# Designing a minibinder against a histidine kinase

The target is a histidine kinase from Pseudomonadota, possibly a single domain of it.

Target sequence: MKPIIPRFLITLISASMFNYAYALEKSTEAEAIALIQKAQEYLKKNGMEKSIQEFNRLDSPFNSLSEMNKKGDLYLFSVDSKGYQAIHGKNPKIPGKVMLDMRDSDGVYIIKDLIKACMESKDGKGWTQYRWPNPVSKEVEVKRGYIEKVAGVDMCLGTGIYK

Starting binder: SLLEEILALAARLSESARADEIAEAIEELIARAMPGRDHIFGRGRDARGRPVAIYFVAVSDDEVLEAYLDFDEDARLAEIEAEVEAIRR

Structure prediction before any mutation:
């Protein structure tokens, strides 16, 4: 009987095409807020289980080019008060994990900052800034994460814009 | 190569009760090989409490390394099924 062995998966992702194509418009703060408003409406209508399933689909209208994501560069993510992430619209390796100590090269504690902006803010919403891979450019870029508390549950739902 | 050293350390994670020490060694190797590069390092636990890690590193102007250390439940289930079949022989 073989022991259970963890896997180490390495993927090299490159912007092999010239990046001047990403000079196309990036989503604005207003568009990020509007996407989260749409996601909250979906969650209220469809319930948690269906919404987590939808929000984790790479081809969801929330995570890809659509009428509510017209530039195609928005995607959803979530965090709860313990750092558990149930949703990530671009990286299926993230959901199901607790990574409170996730830190970028500027020393920003990405998950802790998101929790603070959501749960310690006056109105249950806020912005953070951190470095993160941009799924369009395939580079690590500065990202602003917009996050809102979901009413009645221990969850913050967010999206990000790249600068 | 440094990549081969990183892979060798990662492969030993399941063999060691010192998962955090192995993750730290991987982070130190990356930091030494690619100083000043944009990166995101994450250590954590999966739903079963098993150690996991995520590493995103800008390895050049147009390339990002994404490395994940986690358990592949589907691959493990396939191994278990194959082991059971072998026992039934």
């Amino acid at each position: 009987m073989k022991p259970i062995i963890p896997r180490f998966l390495i993927t090299l992702i490159s912007a092999s095409m010239f990046n001047y194509a990403y000079a196309l418009e990036k989503s604005t703060e207003a568009e990020a807020i509007a996407l989260i408003q749409k996601a909250q409406e979906y969650l209220k209508k469809n319930g948690m289980e269906k919404s987590i399933q939808e929000f984790n689909r790479l081809d969801s209208p929330f995570n890809s080019l659509s009428e509510m994501n017209k530039k195609g560069d928005l995607y959803l993510f979530s965090v709860d008060s313990k750092g558990y992430q149930a949703i990530h619209g671009k990286n299926p390796k993230i959901p199901g994990k607790v990574m409170l100590d996730m830190r970028d090269s500027d020393g920003v504690y990405i998950i802790k900052d998101l929790i603070k902006a959501c749960m310690e803010s006056k109105d249950g919403k806020g912005w953070t800034q951190y470095r993160w891979p941009n799924p369009v450019s395939k580079e690590v870029e500065v990202k602003r994460g917009y996050i809102e508390k979901v009413a009645g549950v221990d969850m913050c739902l967010g999206t990000g814009i790249y600068k | 190569s440094l990549l081969e050293e990183i892979l060798a350390l990662a492969a030993r994670l399941s063999e060691s009760a010192r998962a955090d020490e192995i993750a730290e060694a991987i982070e130190e190797l990356i930091a030494r090989a690619m100083p000043g590069r944009d990166h995101i390092f994450g250590r954590g636990r999966d739903a079963r409490g098993r150690p996991v890690a995520i590493y995103f590193v800008a390895v050049s102007d147009d390339e990002v390394l994404e490395a994940y250390l986690d358990f592949d439940e589907d691959a493990r289930l396939a191994e278990i099924e194959a082991e059971v079949e072998a026992i039934r022989r």

All structures here are predictions, and every effect on binding is computed from a modelled interface rather than measured.

## Strand 1 and the binder's outer elements

Problem 1. The starting binder is the first baseline. What does D38L/E83R do, changing the loop before strand 1 and a position in strand 4?

Solution. The design ranks far worse, and the baseline stays. Binder Asp38 lay against target Arg131 and Val140, forming a salt bridge with the arginine, while Glu83 had no consistent partner. Leucine cannot keep that bridge, but the variant cannot be placed reliably on the target, so neither substitution can be singled out.

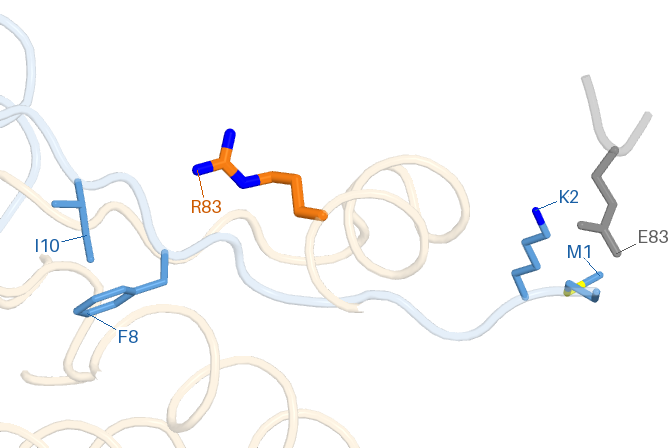
E83R near target Met1, Lys2, Phe8 and Ile10, overlaid on the earlier pose, with the old side chain gray, the new one orange and target residues blue. In every panel, a dashed line is a polar contact in that particular model; the description keeps to bonds found in a majority of the models.

Problem 2. How does G42A, which adds a methyl group to strand 1, fare?

Solution. Computed binding drops sharply, so the substitution is discarded. Binder Gly42 only grazed target Met99 and Met102, whereas alanine presses against both. The binder moves, gaining a salt bridge from its Glu27 to target Arg103 but losing contacts that include its Ile40 against target Arg131. Glycine probably lets the strand lie closer than any side chain allows.

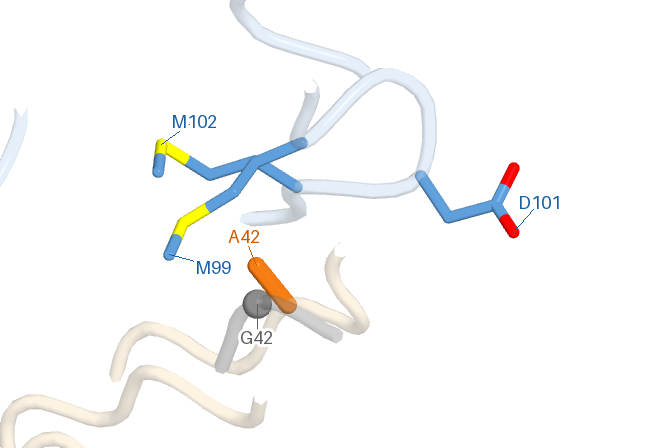
G42A beside target Met99, Asp101 and Met102.

Problem 3. What follows from S14M/R45E, in helix 1 and strand 1?

Solution. This pair ranks much worse and is set aside. Binder Ser14 rested on target Ile5 and Pro6, a contact methionine does not maintain. Glu45 keeps the backbone hydrogen bond that Arg45 made with target Val98, yet the binder shifts and strand 3 loses its contact with target Ser14. Either substitution could be responsible.

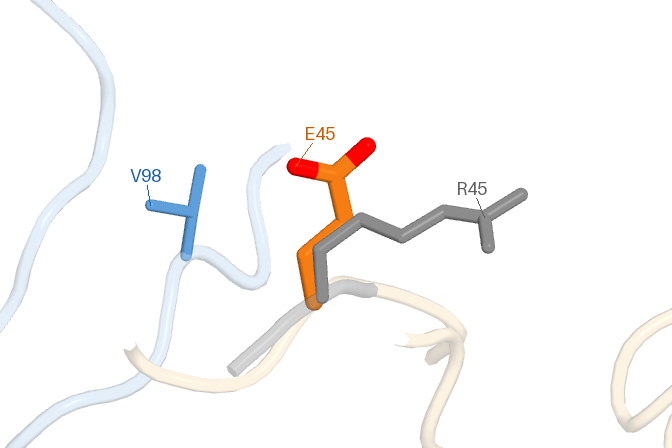
R45E next to target Val98.

Problem 4. What if strand 4 receives E83D alone, keeping the charge on a shorter side chain?

Solution. Computed binding falls steeply, and the baseline holds. Unlike the glutamate, binder Asp83 forms a salt bridge with target Lys2. Meanwhile binder Ala67 leaves target Phe8, and binder Asp70 loses its backbone bond with target Arg7. The new charge pair may not make up for this looser strand pairing.

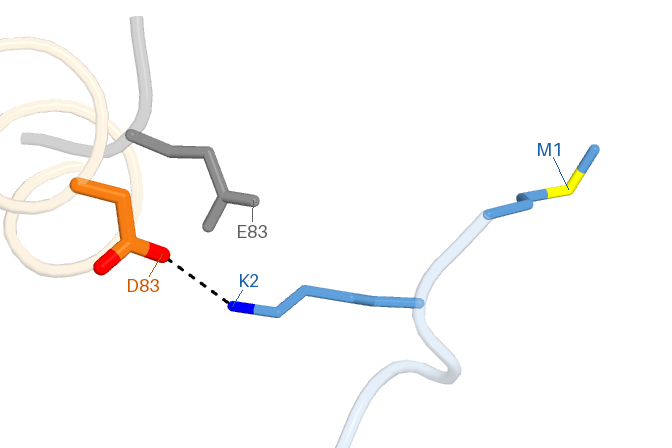
E83D with target Met1 and Lys2.

Problem 5. How does R45V, a small branched side chain in strand 1, compare?

Solution. It ranks far below the baseline and is dropped. Binder Val45 retains the backbone bond with target Val98 and adds nonpolar contact there. However, the binder repositions, and its Ile40 parts from target Ile110 and Arg131. Both rounds that replace Arg45 disturb the pose, suggesting that its side chain matters, though its own contacts do not show why.

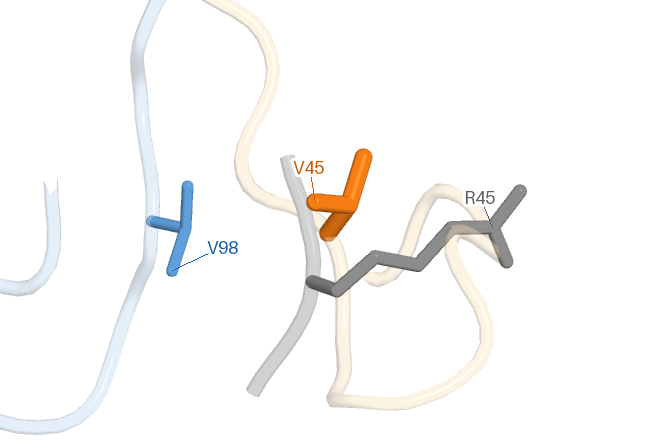
R45V beside target Val98.

## Strand 2 and the positions around it

Problem 6. What does A58N do in strand 2?

Solution. The design ranks better and becomes the baseline. Binder Ala58 simply touched target Val140. Asparagine keeps that contact, reaches target Glu139 and forms a hydrogen bond to the backbone of Val140. Nearby, binder Val64 moves from target Glu139 and Val140 to Lys138. A short amide plausibly suits this spot because it can satisfy an exposed backbone group without much bulk.

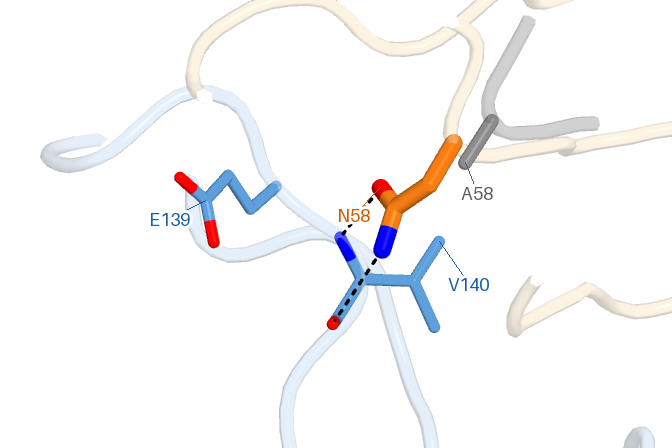
A58N with target Glu139 and Val140.

Problem 7. What comes of A47D/E85H, in the loop after strand 1 and in strand 4?

Solution. Computed binding goes up, and both substitutions are carried forward. Binder Asp47 preserves alanine's backbone bond with target Gly96. His85 settles against target Lys138, where Glu85 had no regular contact. The binder adjusts, and its Arg89 gains a salt bridge with target Glu139, while its Leu3 leaves target Ile10. Closer engagement of the binder's tail may help, but the credit cannot be divided.

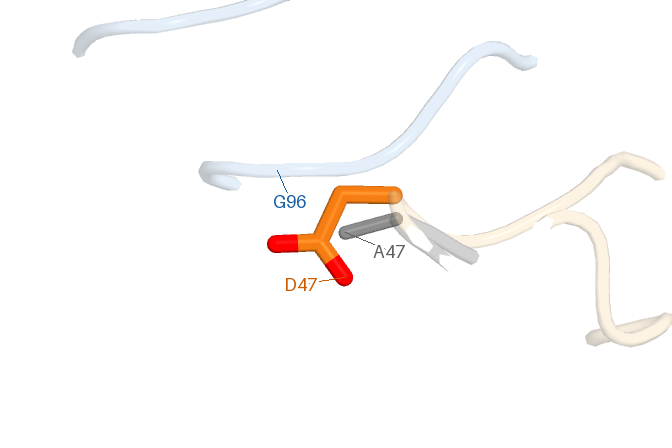
A47D next to target Gly96.

Problem 8. How does G42Y/I80M, enlarging a position in strand 1 and unbranching one in strand 4, turn out?

Solution. It ranks much worse and is not kept. Binder Gly42 sat just beside target Met99 and Met102. Binder Ile80 made backbone bonds with target Leu9 and Thr11, so in this baseline strand 4 pairs with the segment that strand 3 originally held. The variant has no dependable binding arrangement. Crowding by tyrosine would agree with G42A, although methionine may contribute.

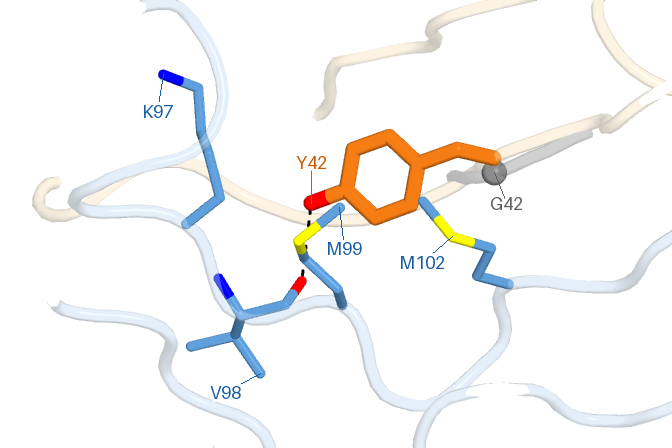
G42Y among target Lys97, Val98, Met99 and Met102.

Problem 9. What happens when N58R puts a long, positive side chain in strand 2?

Solution. Computed binding goes down a long way, so asparagine stays. Binder Arg58 forms a salt bridge with target Glu139 but gives up the hydrogen bond and contact with target Val140. The binder moves, and its Arg89 loses its own bridge to Glu139. The variant appears to trade one charge pair for another while sacrificing a close fit.

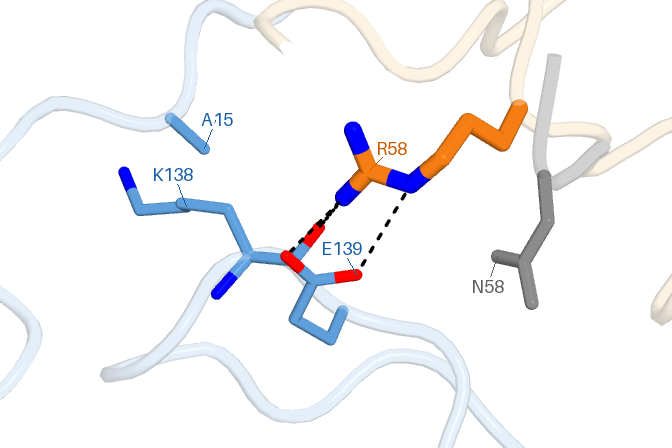
N58R near target Ala15, Lys138 and Glu139, with the old binder overlaid on the new pose.

Problem 10. What about N58L, similar in size to asparagine but nonpolar?

Solution. Leucine ranks worse and is passed over. Its side chain cannot hydrogen-bond to the backbone of target Val140, and it keeps no lasting contact with the target. Binder Ile40 also slips away from target Ile110 and Arg131. Together with alanine and arginine, this suggests that position 58 needs both a short reach and a polar tip.

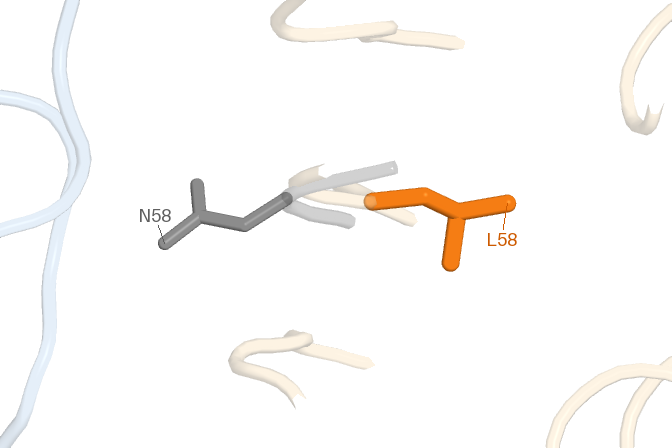
N58L, with the old binder overlaid on the new pose and no target residue near enough to draw.

## Helix 1 and the edge strands

Problem 11. What is the effect of E15Q, which removes a charge from helix 1?

Solution. Computed binding goes down, leaving the baseline in place. Neither Glu15 nor Gln15 touches the target consistently. Still, the binder shifts, separating its Leu7 from target Ile10 and its Arg89 from target Glu139. The effect seems indirect, and local contacts do not explain it.

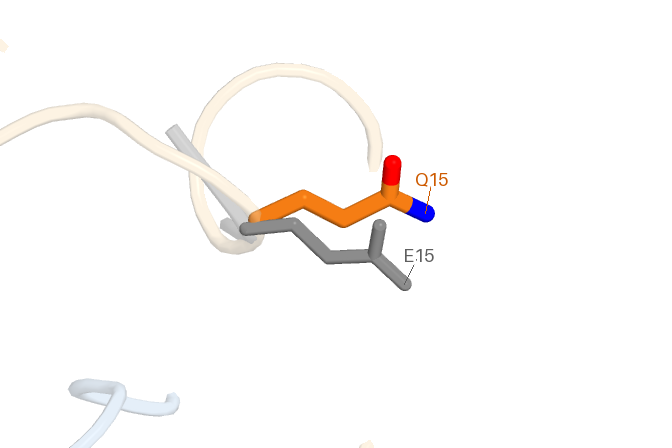
E15Q, with the old binder overlaid on the new pose and no target residue within drawing range.

Problem 12. How does strand 1 respond to I40R?

Solution. The variant ranks far worse, and isoleucine remains. Binder Ile40 nestled among target Met102, Asp104, Ile110, Arg131, Trp132 and Val140. Arginine loses Arg131 and Val140, the binder is displaced, and its Phe56 comes away from target Trp132. A charged group is probably costly in this largely nonpolar pocket, especially beside another arginine.

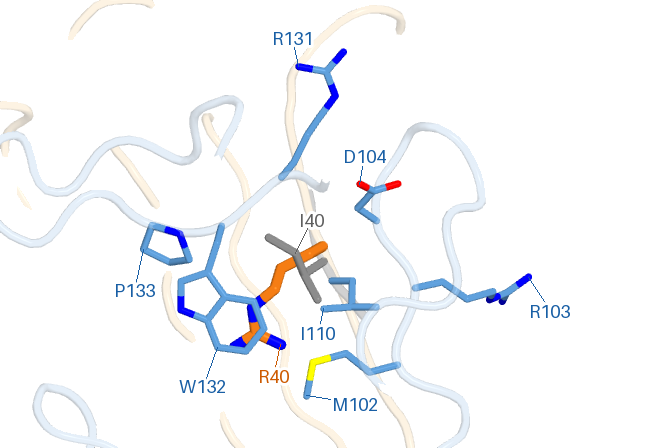
I40R amid target Met102, Arg103, Asp104, Ile110, Arg131, Trp132 and Pro133.

Problem 13. What does A82V do in strand 4?

Solution. Computed binding rises, making this the new baseline. Binder Val82 makes the same backbone bonds as alanine, with target Thr11 and Ile13, and binder Ile54 loses contact with target Met102. No added contact accounts for the gain. Valine favors extended strands, so it may steady the backbone for pairing.

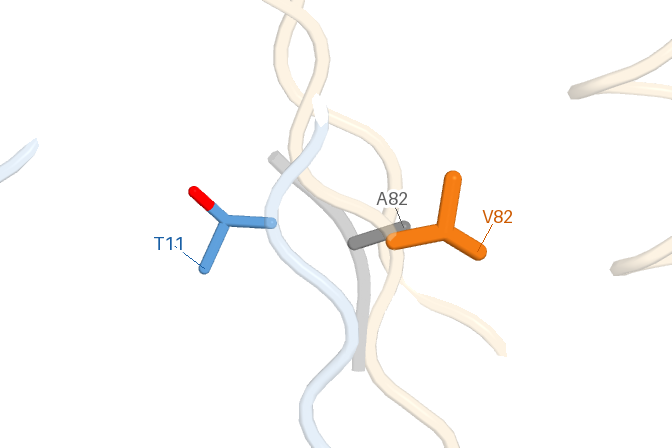
A82V beside target Thr11.

Problem 14. How does R43K, exchanging positive side chains in strand 1, compare?

Solution. It ranks about level, and the baseline is retained. Like arginine, binder Lys43 only brushes target Val98, Met99 and Asp101. Binder Ile54 regains target Met102 without evident benefit. This peripheral position seems to accept either residue.

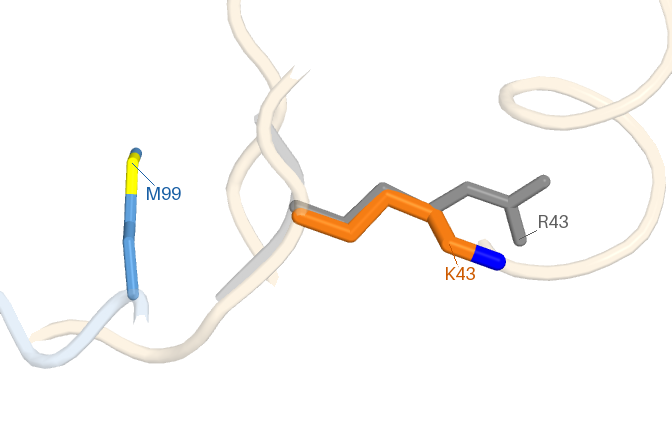
R43K near target Met99.

Problem 15. What results from D46E/A53Y, enlarging side chains in strands 1 and 2?

Solution. Computed binding hardly changes, and neither is adopted. Binder position 46 skims target Gly96 and Lys97 with either acid. Binder Ala53 lightly touched target Met99, while tyrosine finds no stable partner. Binder Asp47 loses its backbone bond with target Gly96, suggesting some slack at this edge.

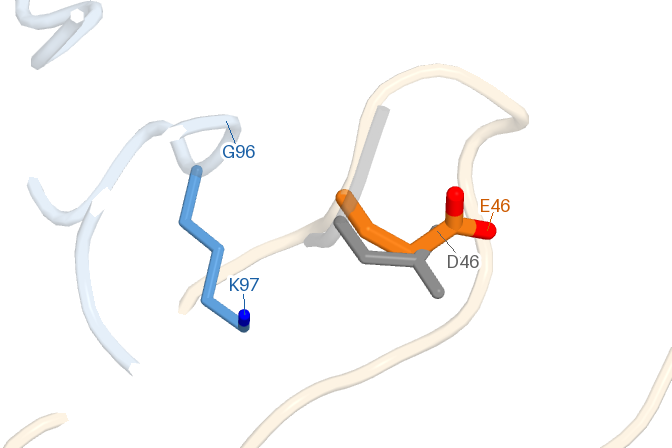
D46E with target Gly96 and Lys97.

Problem 16. What if F41A/D46S trims both of these strand 1 side chains?

Solution. The ranking is essentially unchanged, as is the baseline. Binder Ala41 keeps phenylalanine's backbone bond with target Arg103, and Ser46 stays as marginal to target Gly96 and Lys97 as aspartate was. Position 41 apparently works through its backbone, with little need for the ring.

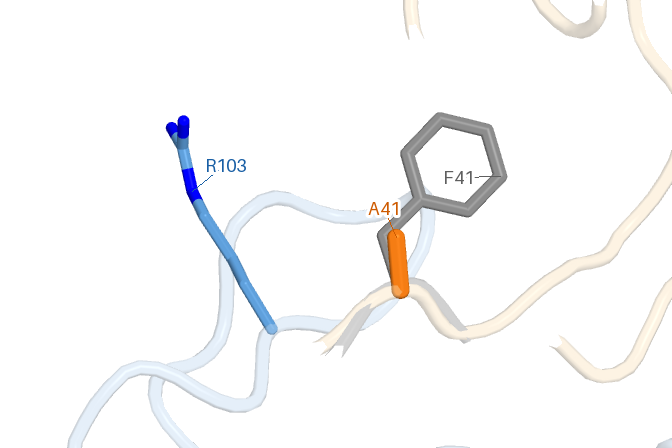
F41A next to target Arg103.

Problem 17. How does D38F/A78H, in the loop before strand 1 and in strand 4, fare?

Solution. Computed binding holds about steady, and the pair is left out. Binder Phe38 gives up aspartate's salt bridge with target Arg131 but still lies against that residue and Val140. Binder His78 preserves alanine's backbone bond with target Leu9. The bridge therefore looks dispensable here, perhaps because an aromatic ring can also sit favorably against arginine.

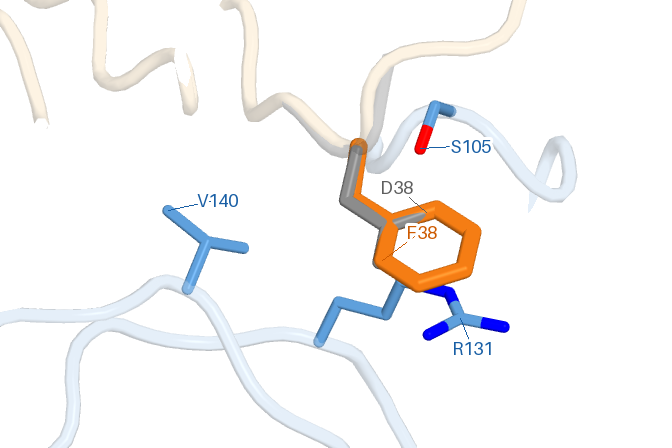
D38F with target Ser105, Arg131 and Val140.

Problem 18. What does I80V, shortening a strand 4 side chain, do?

Solution. It ranks much the same, so isoleucine is kept. Binder Ile80 touched target Phe8 and Ile10 and made backbone bonds with Leu9 and Thr11. Valine holds none of these consistently, while binder Ile54 recovers target Met102. The contacts do not explain why the loss costs so little.

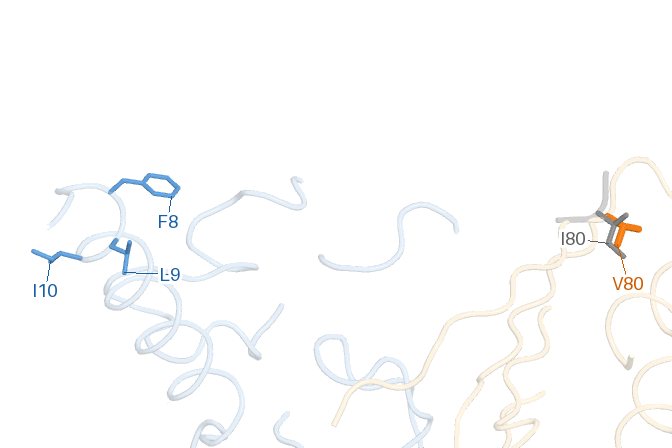
I80V beside target Phe8, Leu9 and Ile10.

## What the target wants from a binder

The best design comes from round 13 and carries A47D/A58N/A82V/E85H. It ranks far better than the start, and its interface is predicted with confidence.

Final binder: SLLEEILALAARLSESARADEIAEAIEELIARAMPGRDHIFGRGRDDRGRPVAIYFVNVSDDEVLEAYLDFDEDARLAEIEVEVHAIRR

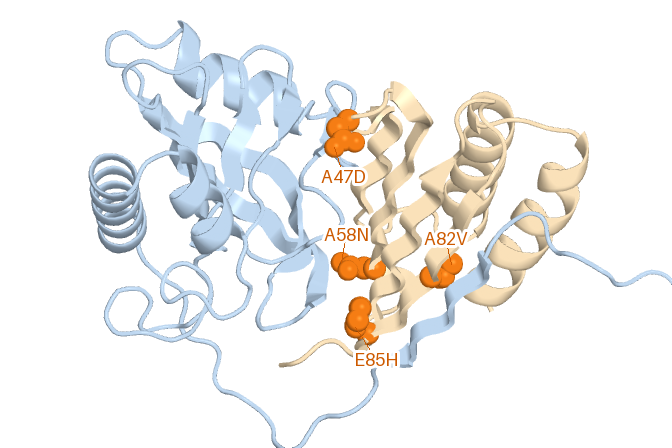
The whole final complex, with the target pale blue, the binder pale orange and side chains that differ from the start as orange spheres.

The predictions favor a binder that pairs with the target's backbone along both edges of its sheet. Binder His39, Phe41, Arg45 and Asp47 follow the target from Ser105 back to Gly96. On strand 4, binder Ala78, Ile80, Val82 and Val84 follow target Leu9 through Ala15, with strand-forming valine preferred over alanine at 82.

Between these edges, the models favor nonpolar Ile40 in the pocket around target Ile110 and Trp132, glycine at 42 beside the target methionines, and a short amide at 58 to bond with the backbone of target Val140. Binder Phe56 covers target Trp132 and Pro133, though it is never varied. His85, against target Lys138, is favored as a pair with Asp47.

Binder positions 38, 41, 43, 46, 53 and 78 appear more permissive, mostly on the evidence of paired substitutions. The predictions argue against arginine at 40, added bulk at 42, and arginine or leucine at 58. They also favor leaving Arg45, Glu15 and Glu83 alone, and judging any new salt bridge or nonpolar contact by what the rest of the interface loses.